The target was the S23 ribosomal protein from Cyanobacteriota.

Target sequence: MSYREQFIWKNRIALAIQCYQLTEHFPKSELYGLTSQIRSSCVSVPSNIAEGYGRKTKTEYIQFLHIALGSLRELDTQLIIAKEVKLANQELFIPVMGEVDRLQGILVSTLQKMKT

Starting binder sequence: DKEKAEKEAAKRQNKNIFEILDEAGEDPEKLKDPEHLKKLFKKYKISEKQQKSFTKALKAVLGQ

Structure prediction before any mutation:
Amino acid sequence: MSYREQFIWKNRIALAIQCYQLTEHFPKSELYGLTSQIRSSCVSVPSNIAEGYGRKTKTEYIQFLHIALGSLRELDTQLIIAKEVKLANQELFIPVMGEVDRLQGILVSTLQKMKT
Amino acid sequence: DKEKAEKEAAKRQNKNIFEILDEAGEDPEKLKDPEHLKKLFKKYKISEKQQKSFTKALKAVLGQ
Repeated sequence: MSYREQFIWKNRIALAIQCYQLTEHFPKSELYGLTSQIRSSCVSVPSNIAEGYGRKTKTEYIQFLHIALGSLRELDTQLIIAKEVKLANQELFIPVMGEVDRLQGILVSTLQKMKT
Repeated sequence: DKEKAEKEAAKRQNKNIFEILDEAGEDPEKLKDPEHLKKLFKKYKISEKQQKSFTKALKAVLGQ
């Protein structure tokens, strides 16, 4: 497996772990609100990347990376809202939101390279 | 002061996640093995609270 594939694997799983750990700090009133939404979005990222790895064509792989990128953008919005309404200590959001940004950048770079 | 302590705790928590994933490598089956995961949690001194959320996230991502 390439270094890029290893990096994507590690970071997509780390993001999900970070999101679950972050949302454990949210009040129970959010269990079916932002907690549920954030957990759904963060799991969708690694699931679509794994689905893409199982595909035999470049076109199919690109499609799943775009879906994963959409899930990351949705997650970013949910984290911004959760942080703004102070569902947890502000410092707890920093590494999670940083990881979203990093993974977005890697997926965009990967998609750009696959255009050639 | 309090803000600095929370920032450092979050930074250490993030580092522990990546260290565990680095040690597991690219073999997700190691992360599915409860005994292997317990060894990792002990090695990196992961609290019981953090172990529960970590395990829950892994089950969701890896399709336990």

Every structure and every effect on binding below was a computational prediction, and none was measured.

The first step put asparagine in place of the binder's Gln13, a first-helix residue that hydrogen-bonded to the target's Gln21 and rested against it. With this substitution, the design was predicted to rank above the starting binder, and it became the running best. Asn13 kept the hydrogen bond but lost the packing, while binder Ile17 lost touch with target Gln18. The shorter amide may have made the same bond with less flexibility to give up, though the contacts alone did not explain the gain.

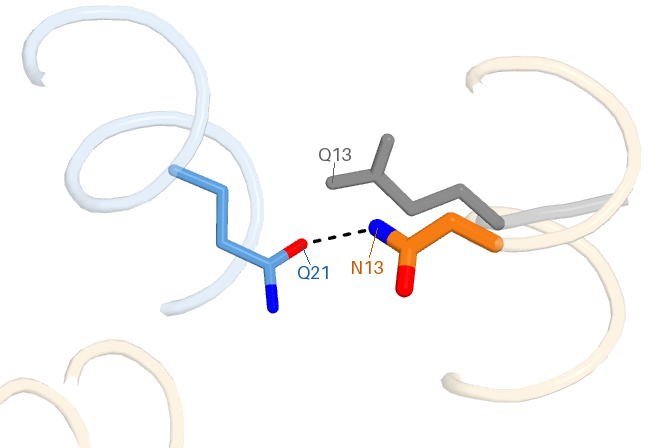
Asparagine in place of Gln13 near target Gln21, with the old side chain gray, the new one orange and the target's residues blue. These views use one predicted model apiece and draw its polar contacts as dashes; a bond that most other predictions lack is treated as absent in the text.

Next came leucine in place of the binder's Ile17, which lay against the target's Ala14 and Ile17 from the same helix. This weakened predicted affinity and was dropped. Leucine kept both contacts and reached target Gln18, and a salt bridge appeared between binder Lys56 and target Glu24. However, the backbone hydrogen bond between binder Gln50 and target Gln21 disappeared. Isoleucine's branch close to the backbone probably suited this patch better.

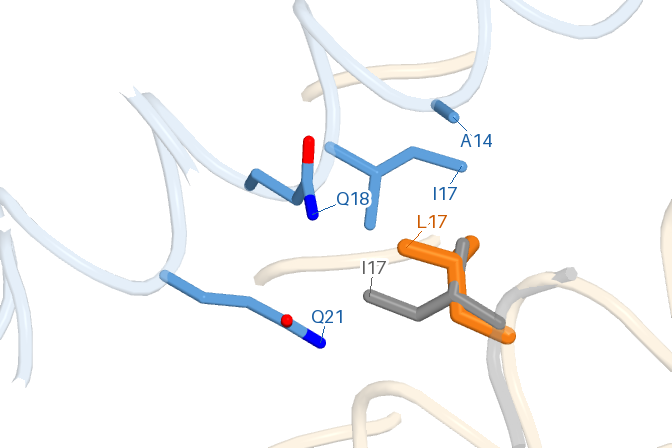
Leucine in place of Ile17, with target Ala14, Ile17, Gln18 and Gln21.

In the binder's fourth helix, tyrosine was tried in place of Phe54, which also touched target Ile17. The computed verdict was a large loss. Tyrosine held that contact and binder Glu3 met target Glu91, but the Gln50 hydrogen bond was missing. A plausible cause was the added hydroxyl, which is costly to bury in nonpolar surroundings without a partner.

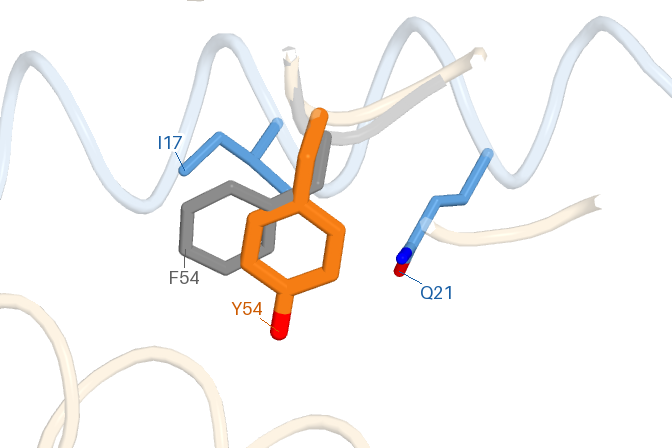
Tyrosine in place of Phe54, with target Ile17 and Gln21.

Tryptophan in place of Asp22 changed a first-helix binder residue that formed a salt bridge with target Lys10. The prediction was a far less potent binder than the running best. The indole leaned on the target's Tyr3 and Lys10, but the salt bridge was gone, as was the Gln50 hydrogen bond. Extra nonpolar contact seemed a poor trade for a negative charge beside that lysine.

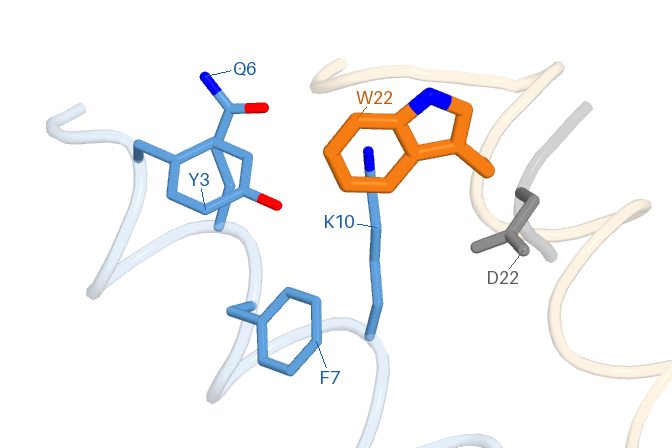
Tryptophan in place of Asp22, with target Tyr3, Gln6, Phe7 and Lys10.

The next step examined phenylalanine in place of Leu62, which only grazed target Ile13 from the binder's fourth helix. Modelled binding was essentially unaffected, so leucine stayed. The ring made fuller contact with Ile13, binder Ala60 met target Tyr20, and binder Lys56 paired with target Glu24. Why these additions brought no benefit was unclear.

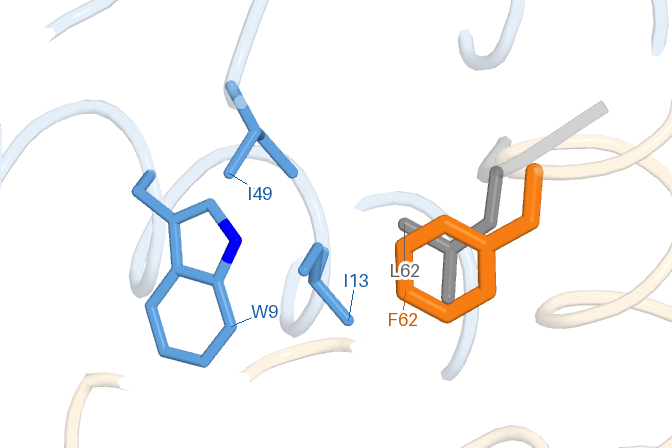
Phenylalanine in place of Leu62, with target Trp9, Ile13 and Ile49.

With isoleucine in place of Phe54, the binder's aromatic contact to target Ile17, the design was expected to bind less well than the running best. Isoleucine still touched Ile17, and the Gln50 hydrogen bond was again absent. The side chain was nonpolar, but its short, branched shape probably could not fill the space the ring had occupied.

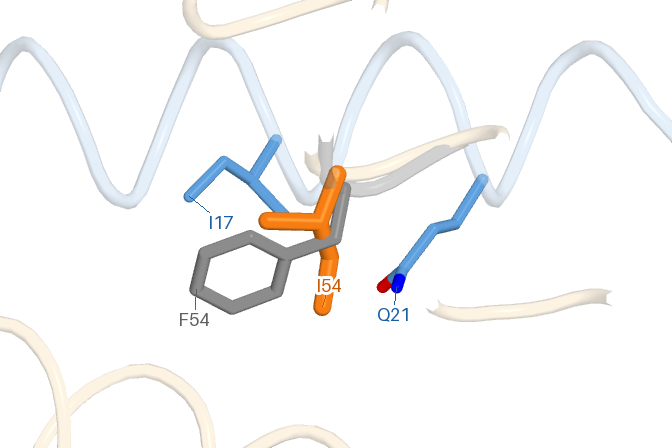
Isoleucine in place of Phe54, with target Ile17 and Gln21.

Phenylalanine then went in place of Leu21, which sat in the binder's first helix against the target's Lys10, Ile13 and Ala14. Predicted affinity fell sharply. The binder could no longer be placed reliably on the target, so there were no new contacts to interpret. Leucine presumably fitted closely here, leaving too little room for a rigid ring.

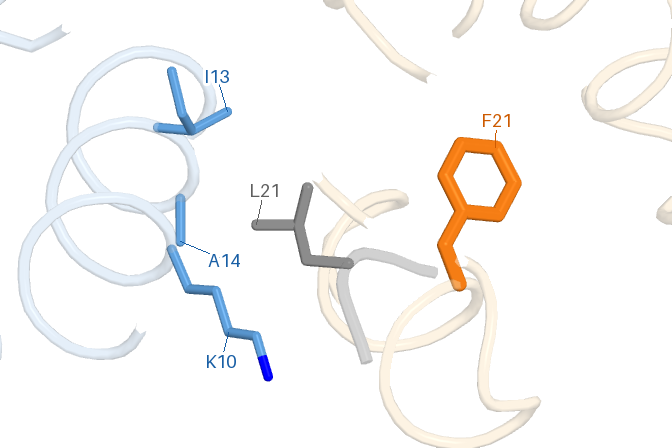
Phenylalanine in place of Leu21, with target Lys10, Ile13 and Ala14.

In the binder's second helix, phenylalanine was tried in place of Leu31, a neighbor of target Trp9. The computed verdict was a loss. The ring still touched Trp9, and binder Lys56 formed its salt bridge with target Glu24, so the contacts offered no explanation. The larger side chain may have sat awkwardly between the tryptophan and the rest of the binder.

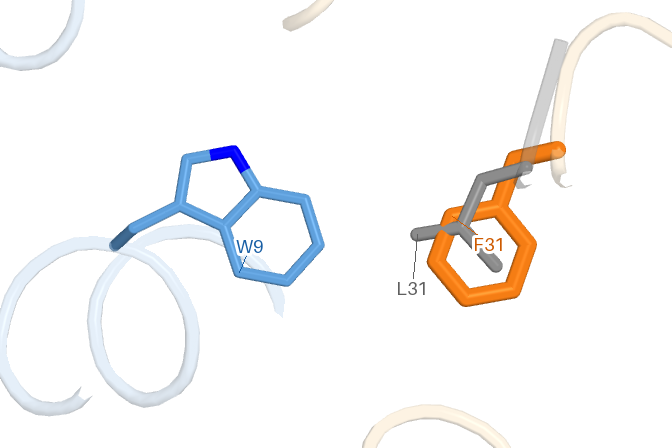
Phenylalanine in place of Leu31, with target Trp9.

Phenylalanine in place of Ala57 enlarged a fourth-helix binder residue that nestled against the target's Ile17 and Tyr20. This was predicted to make the binder much less potent, and no dependable binding arrangement emerged. An alanine that touches two large residues suggests a very close approach between helices, which a bulky ring would likely prevent.

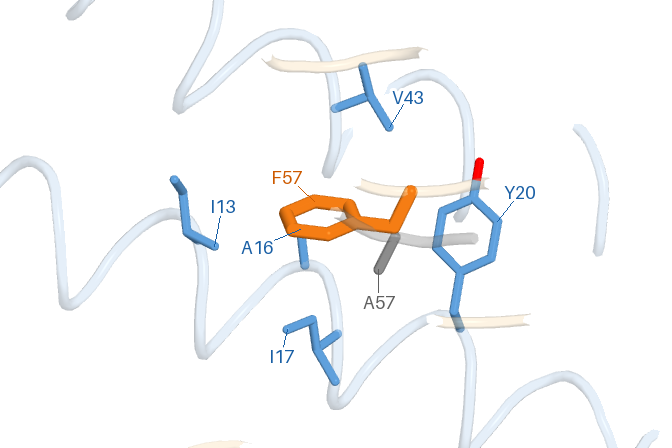
Phenylalanine in place of Ala57, with target Ile13, Ala16, Ile17, Tyr20 and Val43.

Another step examined alanine in place of the binder's Leu21, trimming the side chain that met target Lys10, Ile13 and Ala14. Modelled binding was greatly diminished, and the binder's position on the target became uncertain. A lone methyl group probably left a gap where leucine had buried nonpolar surface. Together with the phenylalanine result, this pointed to a narrow size requirement.

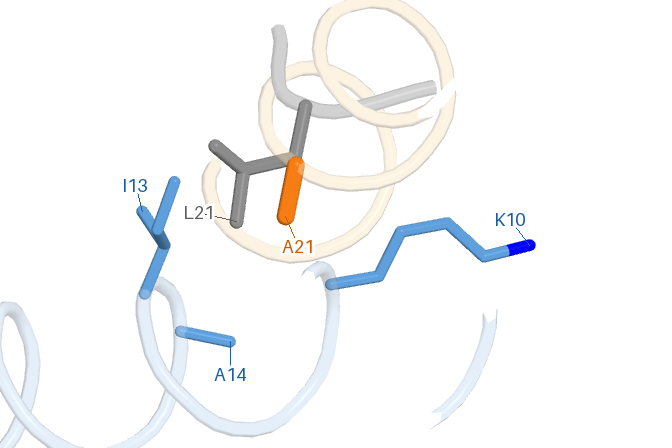
Alanine in place of Leu21, with target Lys10, Ile13 and Ala14.

With leucine in place of Ala57, the binder's small contact to target Ile17 and Tyr20, the design was predicted to rank far below the running best. Again there was no trustworthy model of the complex. Since an aliphatic side chain fared as poorly as an aromatic one, bulk was the likely problem.

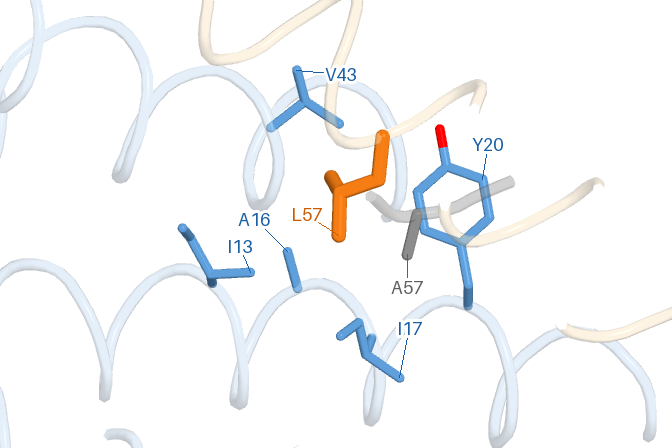
Leucine in place of Ala57, with target Ile13, Ala16, Ile17, Tyr20 and Val43.

Methionine was then put in place of Pro28, which touched target Trp9 from the binder's second helix. This left predicted affinity about where it was, and proline was retained. Methionine reached both Trp9 and Ile13 on the target, but binder Leu31 lost its contact with Trp9. One contact may simply have offset the other.

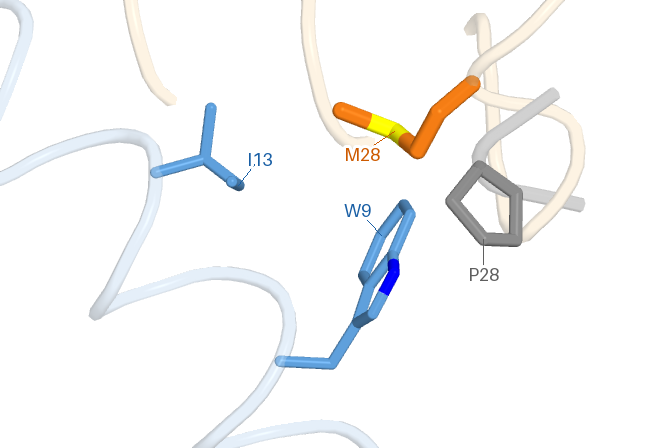
Methionine in place of Pro28, with target Trp9 and Ile13.

For tyrosine in place of Leu31, the binder's other second-helix contact to target Trp9, the computed verdict was a loss. Tyrosine stayed against Trp9 and found no new partner on the target. Both aromatic replacements had now done worse than leucine, which suggested that the ring's size or shape mattered more than the hydroxyl.

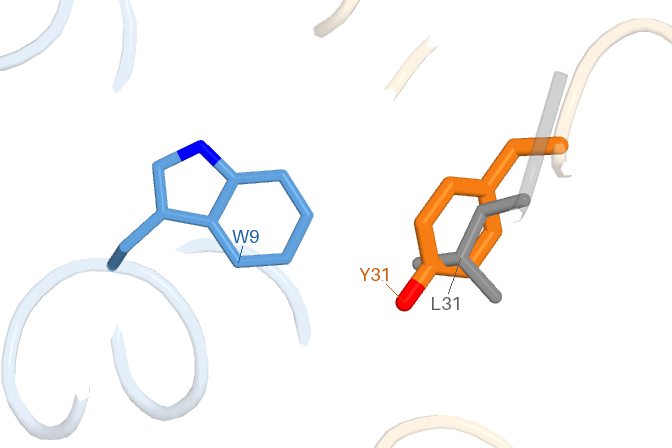
Tyrosine in place of Leu31, with target Trp9.

Methionine in place of Phe54 brought a flexible side chain to the binder's contact with target Ile17. The design was expected to be about as potent as the running best, and the substitution was not kept. Methionine touched Ile17, as did binder Leu58, while binder Val61 gained a backbone hydrogen bond with target Arg12 and a contact with target Ala16. The Gln50 hydrogen bond vanished here too, so its loss alone could not account for the tyrosine and isoleucine results. A long, nonpolar chain could apparently adapt to the space the ring had filled.

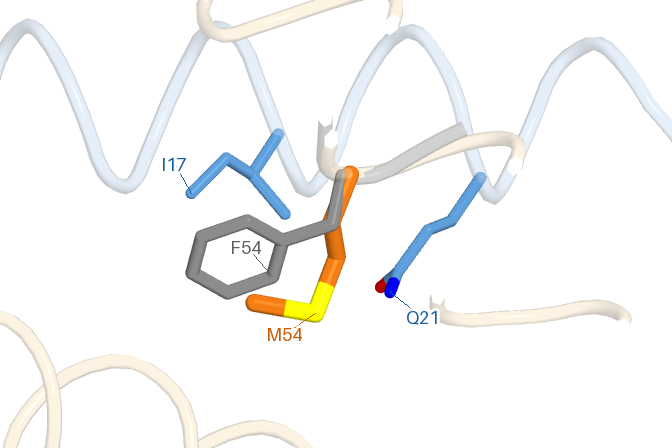
Methionine in place of Phe54, with target Ile17 and Gln21.

The following step examined lysine in place of the binder's Leu21, opposite target Lys10, Ile13 and Ala14. Modelled binding dropped steeply, and the binder had no well-defined place on the target. Lysine would have brought a positive charge into a largely nonpolar patch beside another lysine. The site seemed to need both leucine's shape and its hydrophobicity.

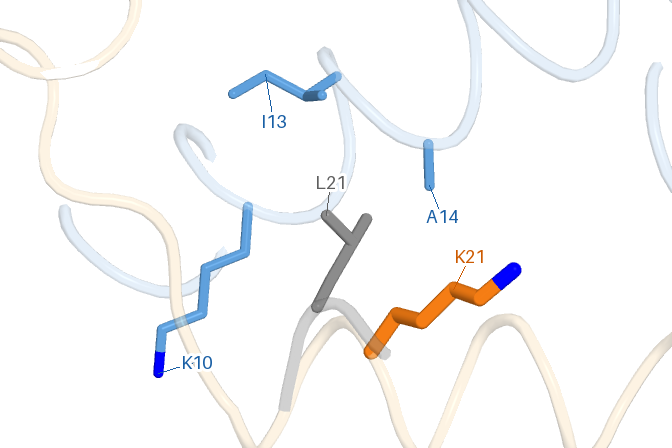
Lysine in place of Leu21, with target Lys10, Ile13 and Ala14.

With tyrosine in place of the binder's Pro28, next to target Trp9, the design was predicted to rank alongside the running best, which stayed unchanged. Tyrosine lay against Trp9 and hydrogen-bonded to it, and binder Glu26 made a hydrogen bond to target Gln6. As with methionine, though, binder Leu31 lost touch with Trp9. Larger residues here appeared to take over Leu31's share of the tryptophan without a net benefit.

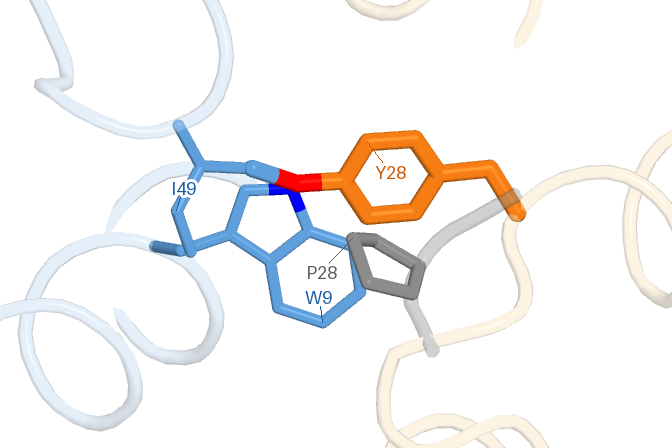
Tyrosine in place of Pro28, with target Trp9 and Ile49.

Glycine in place of the binder's Asn13 removed the amide that hydrogen-bonded to target Gln21. This greatly weakened predicted affinity. Glycine made no consistent contact with the target, and the Gln50 backbone bond also went, so Gln21 lost both of its hydrogen bonds to the binder. Glycine also tends to destabilize helices, which may have added to the cost.

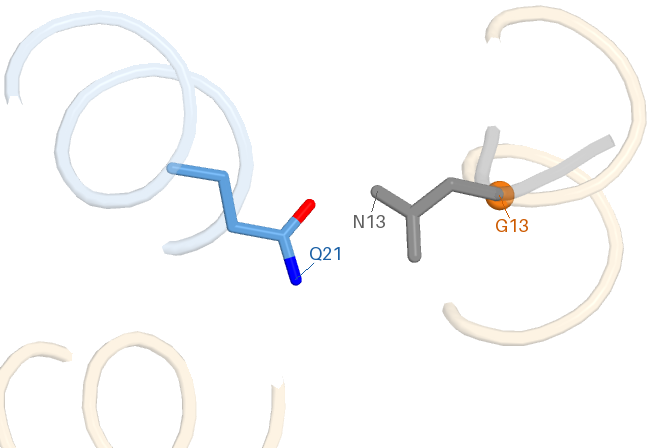
Glycine in place of Asn13, with target Gln21.

Valine was tried in place of Gly25, a residue at the end of the binder's first helix with no consistent target contact. The computed verdict was a large gain, and this design, still carrying Asn13, became the running best. Valine settled against the target's Gln6 and Trp9, and binder Leu21 now reached Trp9 as well. The new side chain probably filled an empty space, joining Leu21, Pro28 and Leu31 in a nonpolar cluster around the tryptophan.

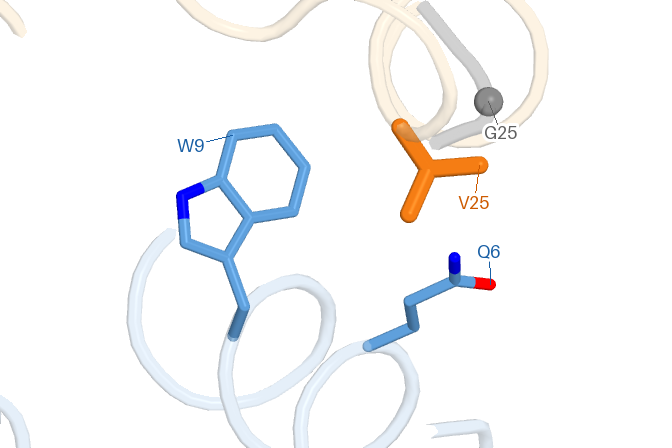
Valine in place of Gly25, with target Gln6 and Trp9.

On that background, tyrosine went in place of Phe18, which rested on the target's Asn11 and Ala14 from the binder's first helix. It was predicted to make the binder less potent, so phenylalanine stayed. Tyrosine kept both contacts, added the target's Lys10 and Glu99, and hydrogen-bonded to Asn11 and Glu99. Those contacts did not explain the decline, though the new bonds may not have repaid the cost of stripping water from the polar groups.

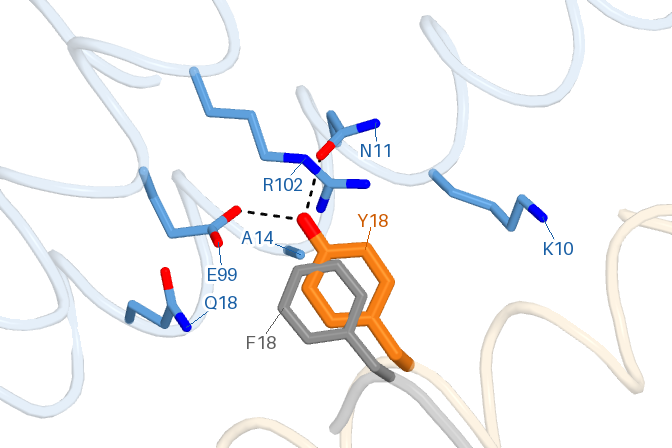
Tyrosine in place of Phe18, with target Lys10, Asn11, Ala14, Gln18, Glu99 and Arg102.

The best design overall carried two substitutions, asparagine in place of Gln13 and valine in place of Gly25. It was predicted to bind far better than the starting binder, and its interface was modelled with confidence.

Final binder sequence: DKEKAEKEAAKRNNKNIFEILDEAVEDPEKLKDPEHLKKLFKKYKISEKQQKSFTKALKAVLGQ

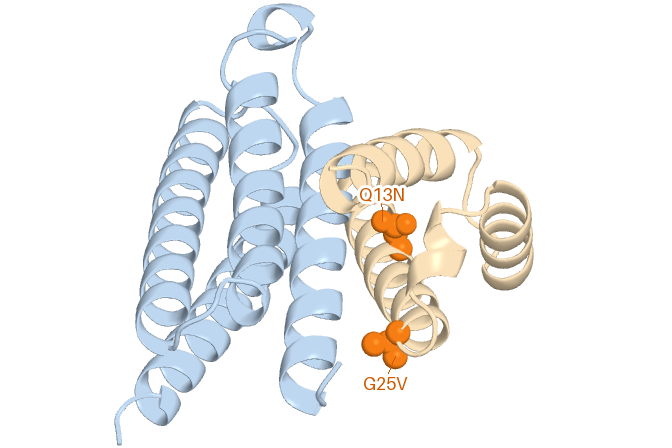
The whole final complex, with the target pale blue, the binder pale orange and the side chains that differ from the start as orange spheres.

Overall, the predictions favored closely fitted nonpolar side chains along the target helix bearing Trp9, Ile13, Ala14 and Ile17. On the binder, that meant leucine at 21, isoleucine at 17, phenylalanine at 18, and phenylalanine or methionine at 54. Position 57 did best as a small alanine against target Ile17 and Tyr20. Around target Trp9, the preferred binder residues were valine at 25 and leucine at 31, while positions 28 and 62 accepted larger side chains without benefit.

Among the polar contacts, the predictions favored an amide at binder position 13, preferably asparagine, for target Gln21, and aspartate at 22 for target Lys10. The final model also paired binder Glu6, Lys7, Asn14 and Lys56 with target Asn89, Glu91, Gln18 and Glu24, respectively, although no substitution tested those pairs.

The changes to avoid on the binder were bulk at 57, a ring, a charge or a very small residue at 21, aromatics at 31, tyrosine at 18 or 54, and removal of the polar groups at 13 and 22. The predictions favored filling the vacant space beside target Trp9 over enlarging residues that already fitted.